# Tuning a minibinder against an Aspergillus CFEM domain

A tryptophan sits in a loop of our target, an extracellular membrane CFEM domain-containing protein from Aspergillus. Its broad indole ring offers a partner a surface to lean on, and an 87-residue minibinder is modelled against it.

Target sequence: MTSPSTSTSTGASAAATCTGNRWILPVQDIACALPASGNYTSIMDQCCPPAAVTTYNDGCDLYCLAQGHSMGELLDCIKANGGTRDVFCGVLLG

Starting binder: DSSPLLIFFVDAADDPEATAARISRIHFEMHRGLGFDEVRIMLVPSPPGVSERDFERFYLRVVRALRRRGVNAEISYQWGRRIVFLQ

Folding the sequences together gives this model.
């Protein structure tokens, strides 16, 4: 008779596991990231080699270093494959 | 549409005008050279150890310099897990 009054409201859809500020890169380096959703894994697998694609942020994001590419080349590949709205990239100024 | 976010790791001990010049060059290369409709800019302090007050002062000087250079992009800074939009 009493449990319903708390914020224990159950039955809500599963809590989104991907909340908070998602614009955080896990490294301070030249790297690009996309959310880990839809076809973005395929885009990163195509564009990132030779760099490894790493999942981070509790499985919510993917990133790779621009290893073997310039940042512009990596971004251009991601753009050509449709990942342009959600991509974020780190830039070092030296 | 296409609107990548570029995250610049910046040192508040550097000259804000020089920082803005480097950011401006990269911003226009992405916007013009790669054909992105809008290129958003976020500054992140590196190295740590600066106070938020001092970083925000540096940030505002960089923003002012970017506006003088014709950069009209959305600009923000990140402090921990917060994003701050400030003119």

The binder's first strand forms backbone hydrogen bonds with target Val87, Cys89 and Val91. Some of its side chains face that tryptophan, Trp23, and nearby Leu25, while the binder's first helix meets the target helix around Met71. All structures and binding effects here come from a prediction model, not from laboratory measurements.

In each round, a script mutates the best design so far. Mutations always refer to the binder and carry forward only where stated.

## Round 1: L5I and I23E

Together, L5I and I23E leave predicted affinity about the same. On the first strand, isoleucine rests against target Trp23 and Phe88 just as leucine did, a natural match between similar hydrocarbons. In the binder helix, Glu23 still reaches target Leu93.

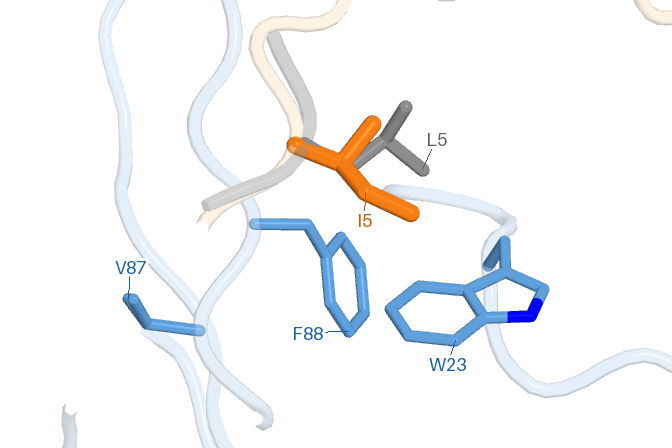
L5I beside target Trp23, Val87 and Phe88, with the old side chain gray, the new one orange and target residues blue. Each close-up shows one of several predicted models, with close polar atoms joined by dashes; the description keeps to bonds found in a majority of the models.

## Round 2: V10D, S46D and G80I

V10D, S46D and G80I make a far poorer predicted binder. Previously, loop residue Ser46 hydrogen-bonded to target Gln28, while binder Val10 and Gly80 grazed target Leu93 and Ile24. The mutant cannot be placed reliably, so contacts offer no explanation.

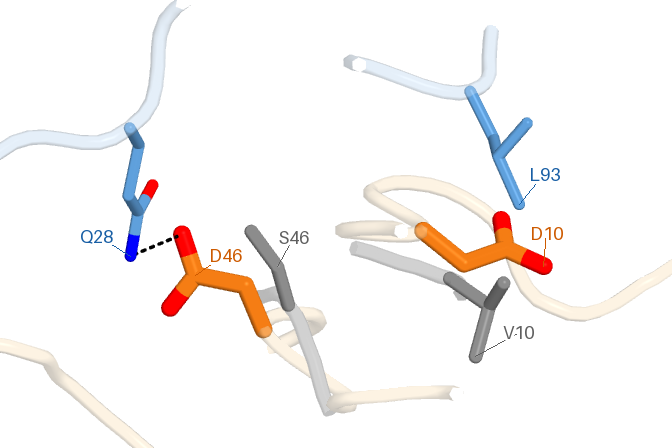
S46D and V10D with target Gln28 and Leu93.

## Round 3: D1S, D37E and R81N

With the loop mutations D1S, D37E and R81N, the modelled interaction holds steady. Ser1 gives up a salt bridge to target Arg85, Asn81 only brushes target Ile24 where arginine lay against it, and position 37 stays off the interface. Neither diminished contact seems essential.

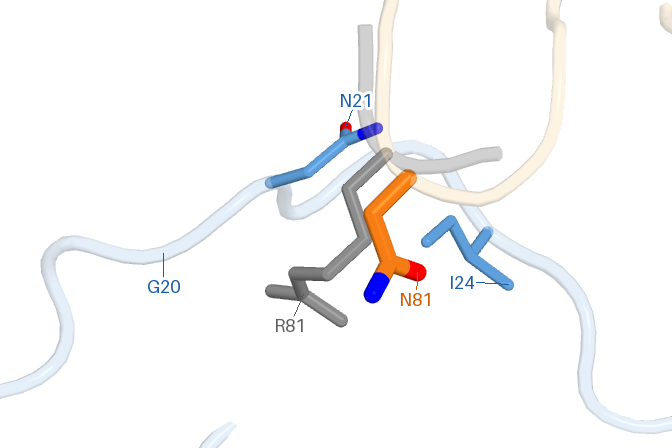
R81N near target Gly20, Asn21 and Ile24.

## Round 4: D1S and R22Q

D1S returns alongside R22Q, and predicted affinity increases. In the binder helix, Gln22 still touches target Leu93 but loses arginine's hydrogen bond to its backbone. The salt bridge to target Arg85 goes again, while binder Phe9 gains contact with target Gly90. These shifts do not clearly explain the gain. Both mutations carry forward.

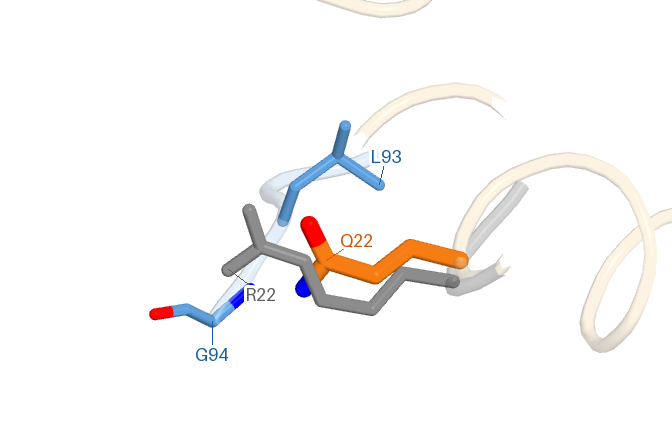
R22Q beside target Leu93 and Gly94.

## Round 5: M30R and G80D

The calculation disfavors M30R with G80D. Helix residue Met30 lay against target Met71; arginine instead meets Gly72 and Leu75 and forms a salt bridge with Asp76. It also approaches target Lys79, so repulsion and the lost hydrophobic pairing may outweigh that bridge. Binder Asp80 finds no lasting partner.

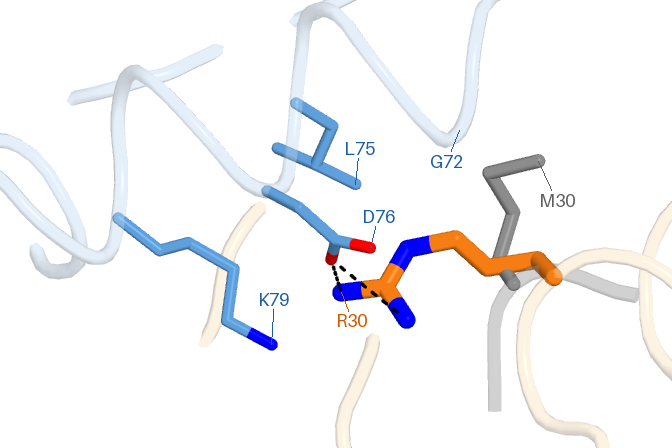
M30R with target Gly72, Leu75, Asp76 and Lys79, the old binder overlaid on the new pose.

## Round 6: L6Q and I26D

Predicted affinity decreases with L6Q and I26D. Strand residue Leu6 nestled against target Met71 and Val91, whereas glutamine only skims Cys89 and Val91. Binder Asp26 remains against target Val91. Both put polar groups on a greasy surface, where shedding water is probably costly.

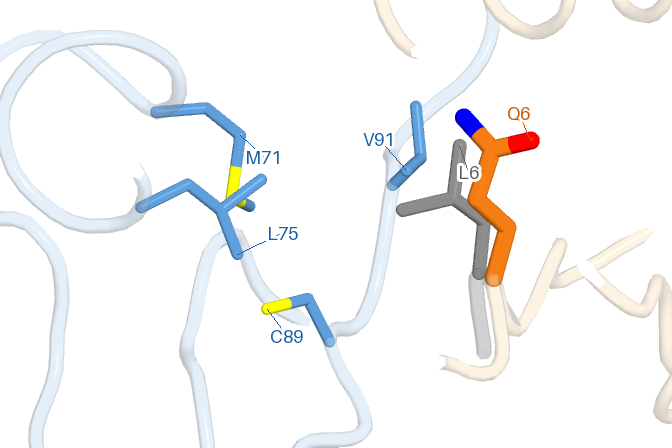
L6Q among target Met71, Leu75, Cys89 and Val91.

## Round 7: F9W and H27Y

F9W and H27Y give a comparable predicted binder. On the first strand, Phe9 touched target Leu25, Gln28, Gly90 and Leu92, and tryptophan extends that reach to Val27, Asp29 and Val91. Binder position 27 stays clear of the target. A wider footprint need not mean tighter predicted binding.

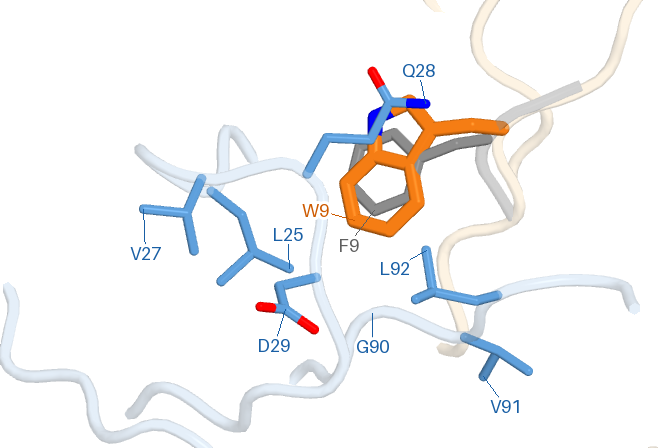
F9W with target Leu25, Val27, Gln28, Asp29 and Leu92.

## Round 8: F8V, F9Y and R81S

The calculation is indifferent to F8V, F9Y and R81S. The smaller Val8 still meets target Val91 and Leu93. Tyr9 keeps a ring against target Gln28 and hydrogen-bonds to the Val27 backbone, while Ser81 exchanges contact with target Ile24 for a bond from its own backbone to Asn21.

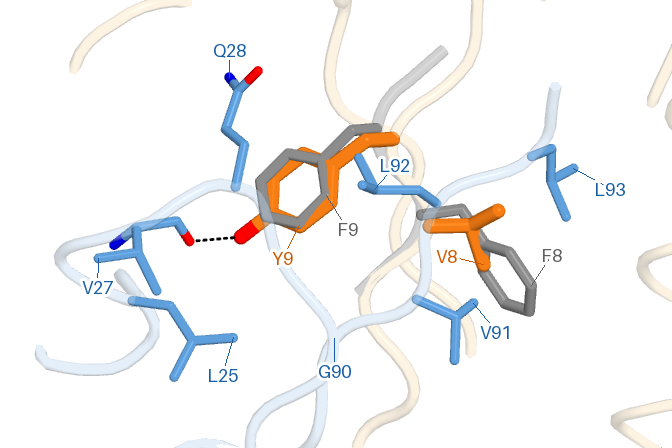
F9Y and F8V with target Val27, Gln28, Val91 and Leu93.

## Round 9: L34M and S46V

After L34M and S46V, predicted affinity hardly moves. In the binder helix, Met34 preserves leucine's contacts with target Gly72 and Lys79 and adds Asp76. Val46 cannot make serine's hydrogen bond to target Gln28 but leans on it instead, suggesting that bond is dispensable.

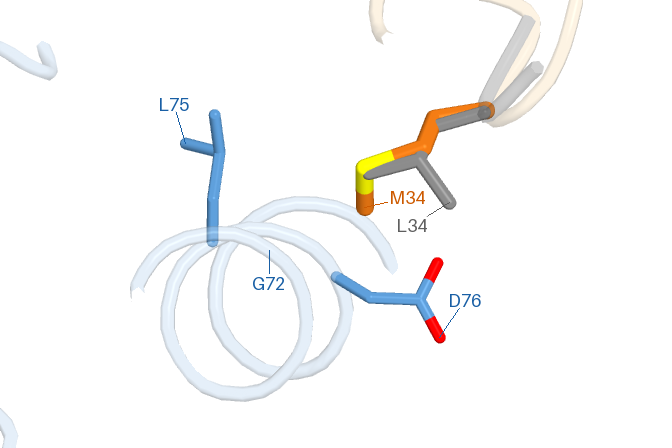
L34M against target Gly72, Leu75 and Asp76.

## Round 10: S3G and I7L

S3G and I7L have little effect on the modelled interaction. Gly3 loses a backbone bond to target Thr84. Leu7 trades target Phe88 for Cys89 but retains Leu25 and the backbone bonds to Cys89 and Val91, so the central strand pairing survives.

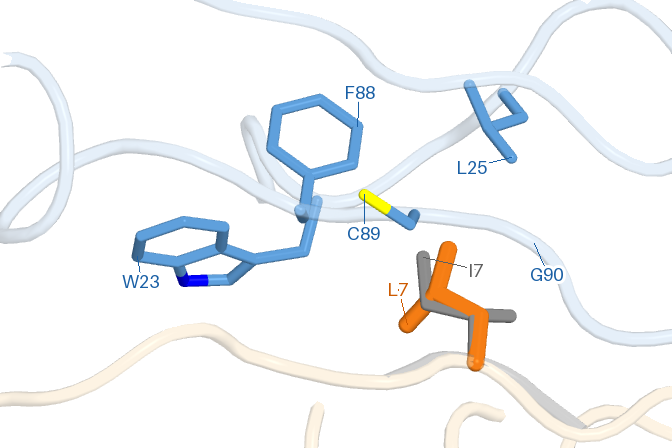
I7L among target Leu25, Phe88 and Cys89.

## Round 11: I23F and Q78K

The modelled interaction gets weaker with I23F and Q78K. Binder Phe23, though larger than isoleucine, loses touch with target Leu93. On the third strand, Lys78 swaps glutamine's bond to the target Trp23 backbone for bonds to target Asn21 and the Arg22 backbone. Binder Met30 also leaves target Met71, so lost hydrophobic contact may contribute.

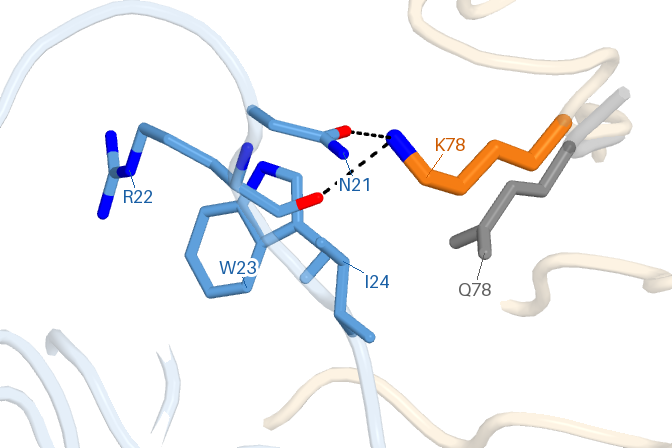
Q78K beside target Asn21, Arg22, Trp23 and Ile24.

## Round 12: S1T, I7E and Q78F

S1T, I7E and Q78F leave predicted affinity essentially unchanged. Thr1 remains peripheral, and Phe78 replaces a hydrogen bond with packing against target Asn21 and Ile24. Glu7 loses target Phe88 but keeps Leu25 and the backbone pairing, which may be why a charge is tolerated here.

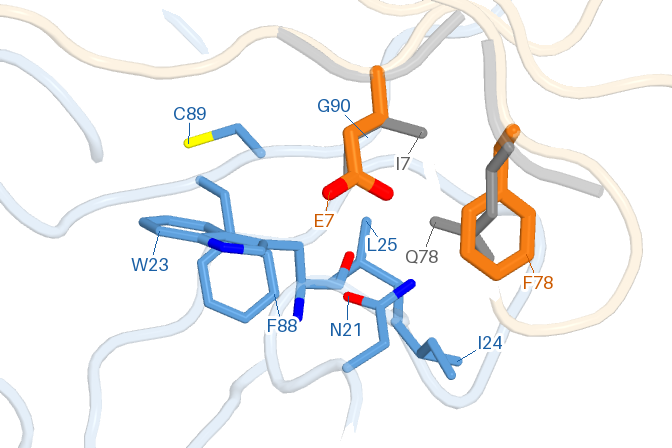
I7E and Q78F with target Asn21, Ile24, Leu25 and Phe88.

## Round 13: L5I, L6S and F9L

L5I, L6S and F9L are heavily disfavored by the calculation. The old strand residues covered target Trp23, Met71 and Leu25, among others, but no dependable arrangement emerges for the mutant. Since L5I was tolerated earlier, suspicion falls on the polar serine and the missing ring.

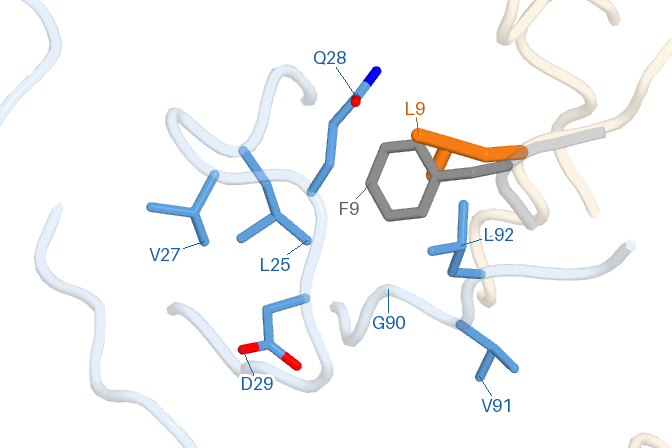
F9L with target Leu25, Gln28, Gly90 and Leu92.

## Round 14: I7W and F9L

Predicted affinity decreases sharply with I7W and F9L. Trp7 keeps the strand pairing and adds a hydrogen bond to the target Trp23 backbone. Leu9, however, retains only target Gln28 among phenylalanine's partners. Losing the ring is a plausible cause, though the bulk of Trp7 could also matter.

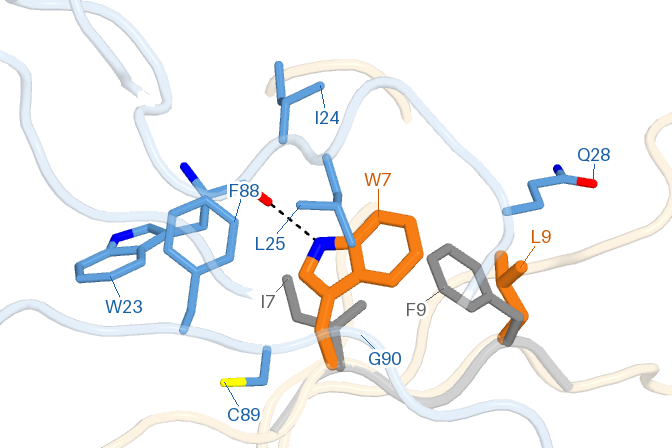
I7W and F9L with target Trp23, Leu25, Gln28 and Phe88.

## Round 15: L5R, R40Y and S46V

L5R, R40Y and S46V make a better predicted binder. Arg5 keeps leucine's backbone bonds and its place against target Trp23 and Phe88, whose aromatic faces could attract a positive charge. On the second strand, Tyr40 drops arginine's faint contacts with target Trp23 and Arg85, and Val46 loses the bond to target Gln28. No single mutation can take the credit, and all three carry forward.

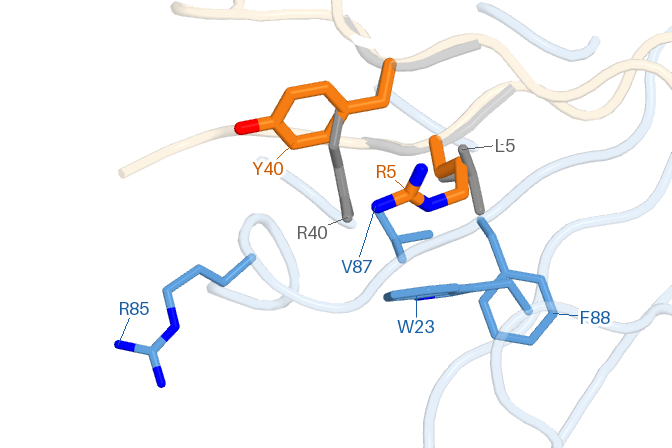
L5R and R40Y with target Trp23, Arg85, Val87 and Phe88.

## Round 16: R5L and F9W

With R5L and F9W, the modelled interaction gets weaker. Leu5 has the same partners as arginine, while Trp9 gains target Val27 and loses Gly90. Binder Met42 also slips off target Trp23, but the contacts point to no clear cause.

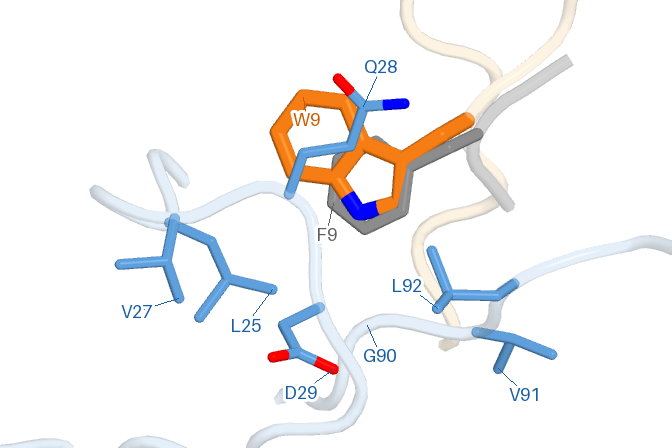
F9W near target Leu25, Val27, Gln28 and Gly90.

## Round 17: F9I and F36M

F9I and F36M yield a much poorer predicted binder. Ile9 touches target Gln28 and Leu92 but abandons Leu25 and Gly90. In a binder loop, Met36 keeps target Leu75 and loses Lys79, and the binder's N-terminus lets go of target Thr84. Removing either flat ring may spoil the fit.

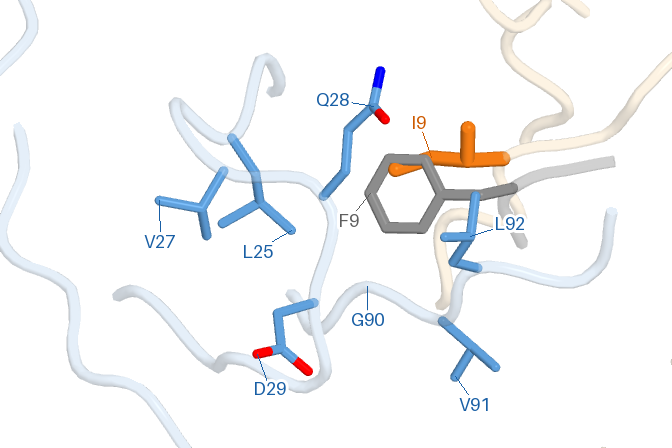
F9I among target Leu25, Gln28, Gly90 and Leu92.

## Round 18: P4L and V46S

P4L and V46S are favored by the calculation. Leu4 keeps proline's contact with target Leu75 and adds Val87, and leucine generally suits a strand better. Ser46 restores the hydrogen bond to target Gln28, while binder Ile7 now reaches target Trp23. Either mutation could be responsible, and both carry forward.

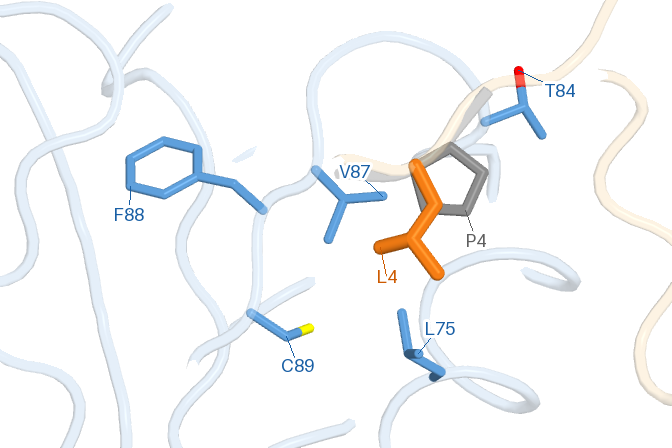
P4L beside target Leu75, Thr84 and Val87.

## Round 19: R5L, F9W and Q22A

Predicted affinity stays level with R5L, F9W and Q22A. Leu5 retains arginine's partners, Trp9 spreads farther across the target loop around Val27, and even the small Ala22 reaches target Leu93. R5L and F9W were disfavored as a pair in round 16, so their effect appears to depend on context.

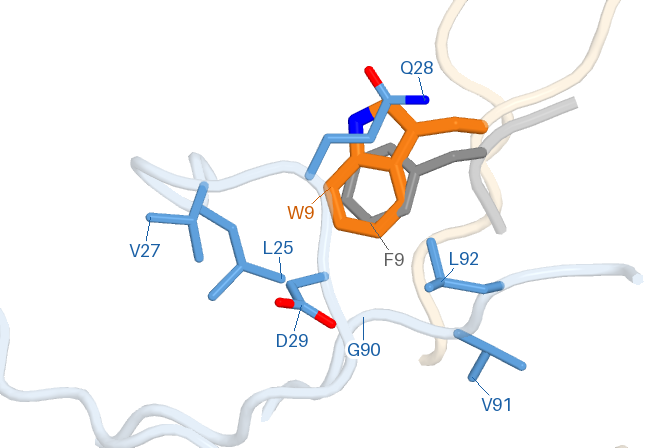
F9W with target Leu25, Val27, Gln28, Val91 and Leu92.

## What this target wants

The best design overall comes from round 18. It carries D1S, P4L, L5R, R22Q and R40Y and is a far better predicted binder than the start, with a confidently modelled interface.

Final binder: SSSLRLIFFVDAADDPEATAAQISRIHFEMHRGLGFDEVYIMLVPSPPGVSERDFERFYLRVVRALRRRGVNAEISYQWGRRIVFLQ

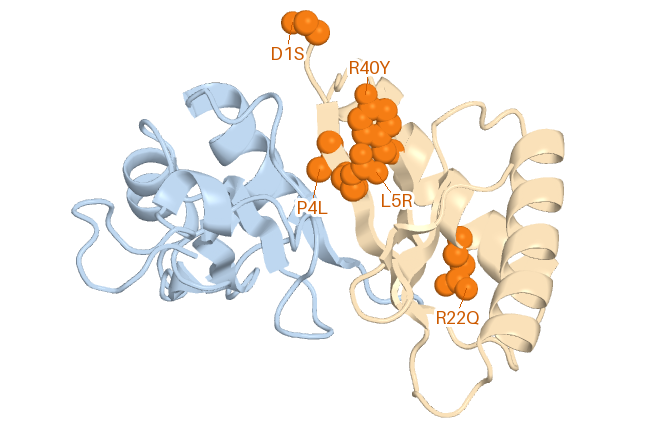
The final complex, with the target pale blue, the binder pale orange and side chains that differ from the start as orange spheres.

The predictions favor a binder strand whose positions 5, 7 and 9 pair with the backbone of target Val87, Cys89 and Val91. Position 9 shows the clearest side-chain preference, an aromatic ring near target Gln28. Phenylalanine serves, and tyrosine or tryptophan can be tolerated. Position 7 accepts isoleucine, leucine or even glutamate. The best design has leucine at position 4 and arginine at 5, against target Trp23 and Phe88, although leucine can fill that spot too.

Around the strand, the predictions favor hydrophobic residues at binder positions 6, 30, 34 and 36, toward the target helix, and at 8, against target Val91 and Leu93. Binder Met42 and Ile83 help cover target Trp23. The side-chain hydrogen bonds of binder Ser46 and Gln78 appear replaceable.

The calculation disfavors designs with leucine or isoleucine at position 9, a polar residue at 6, or arginine at 30 near target Lys79. Each came with other mutations, so these cautions are inferences, best supported at positions 9 and 6, where the pattern repeats.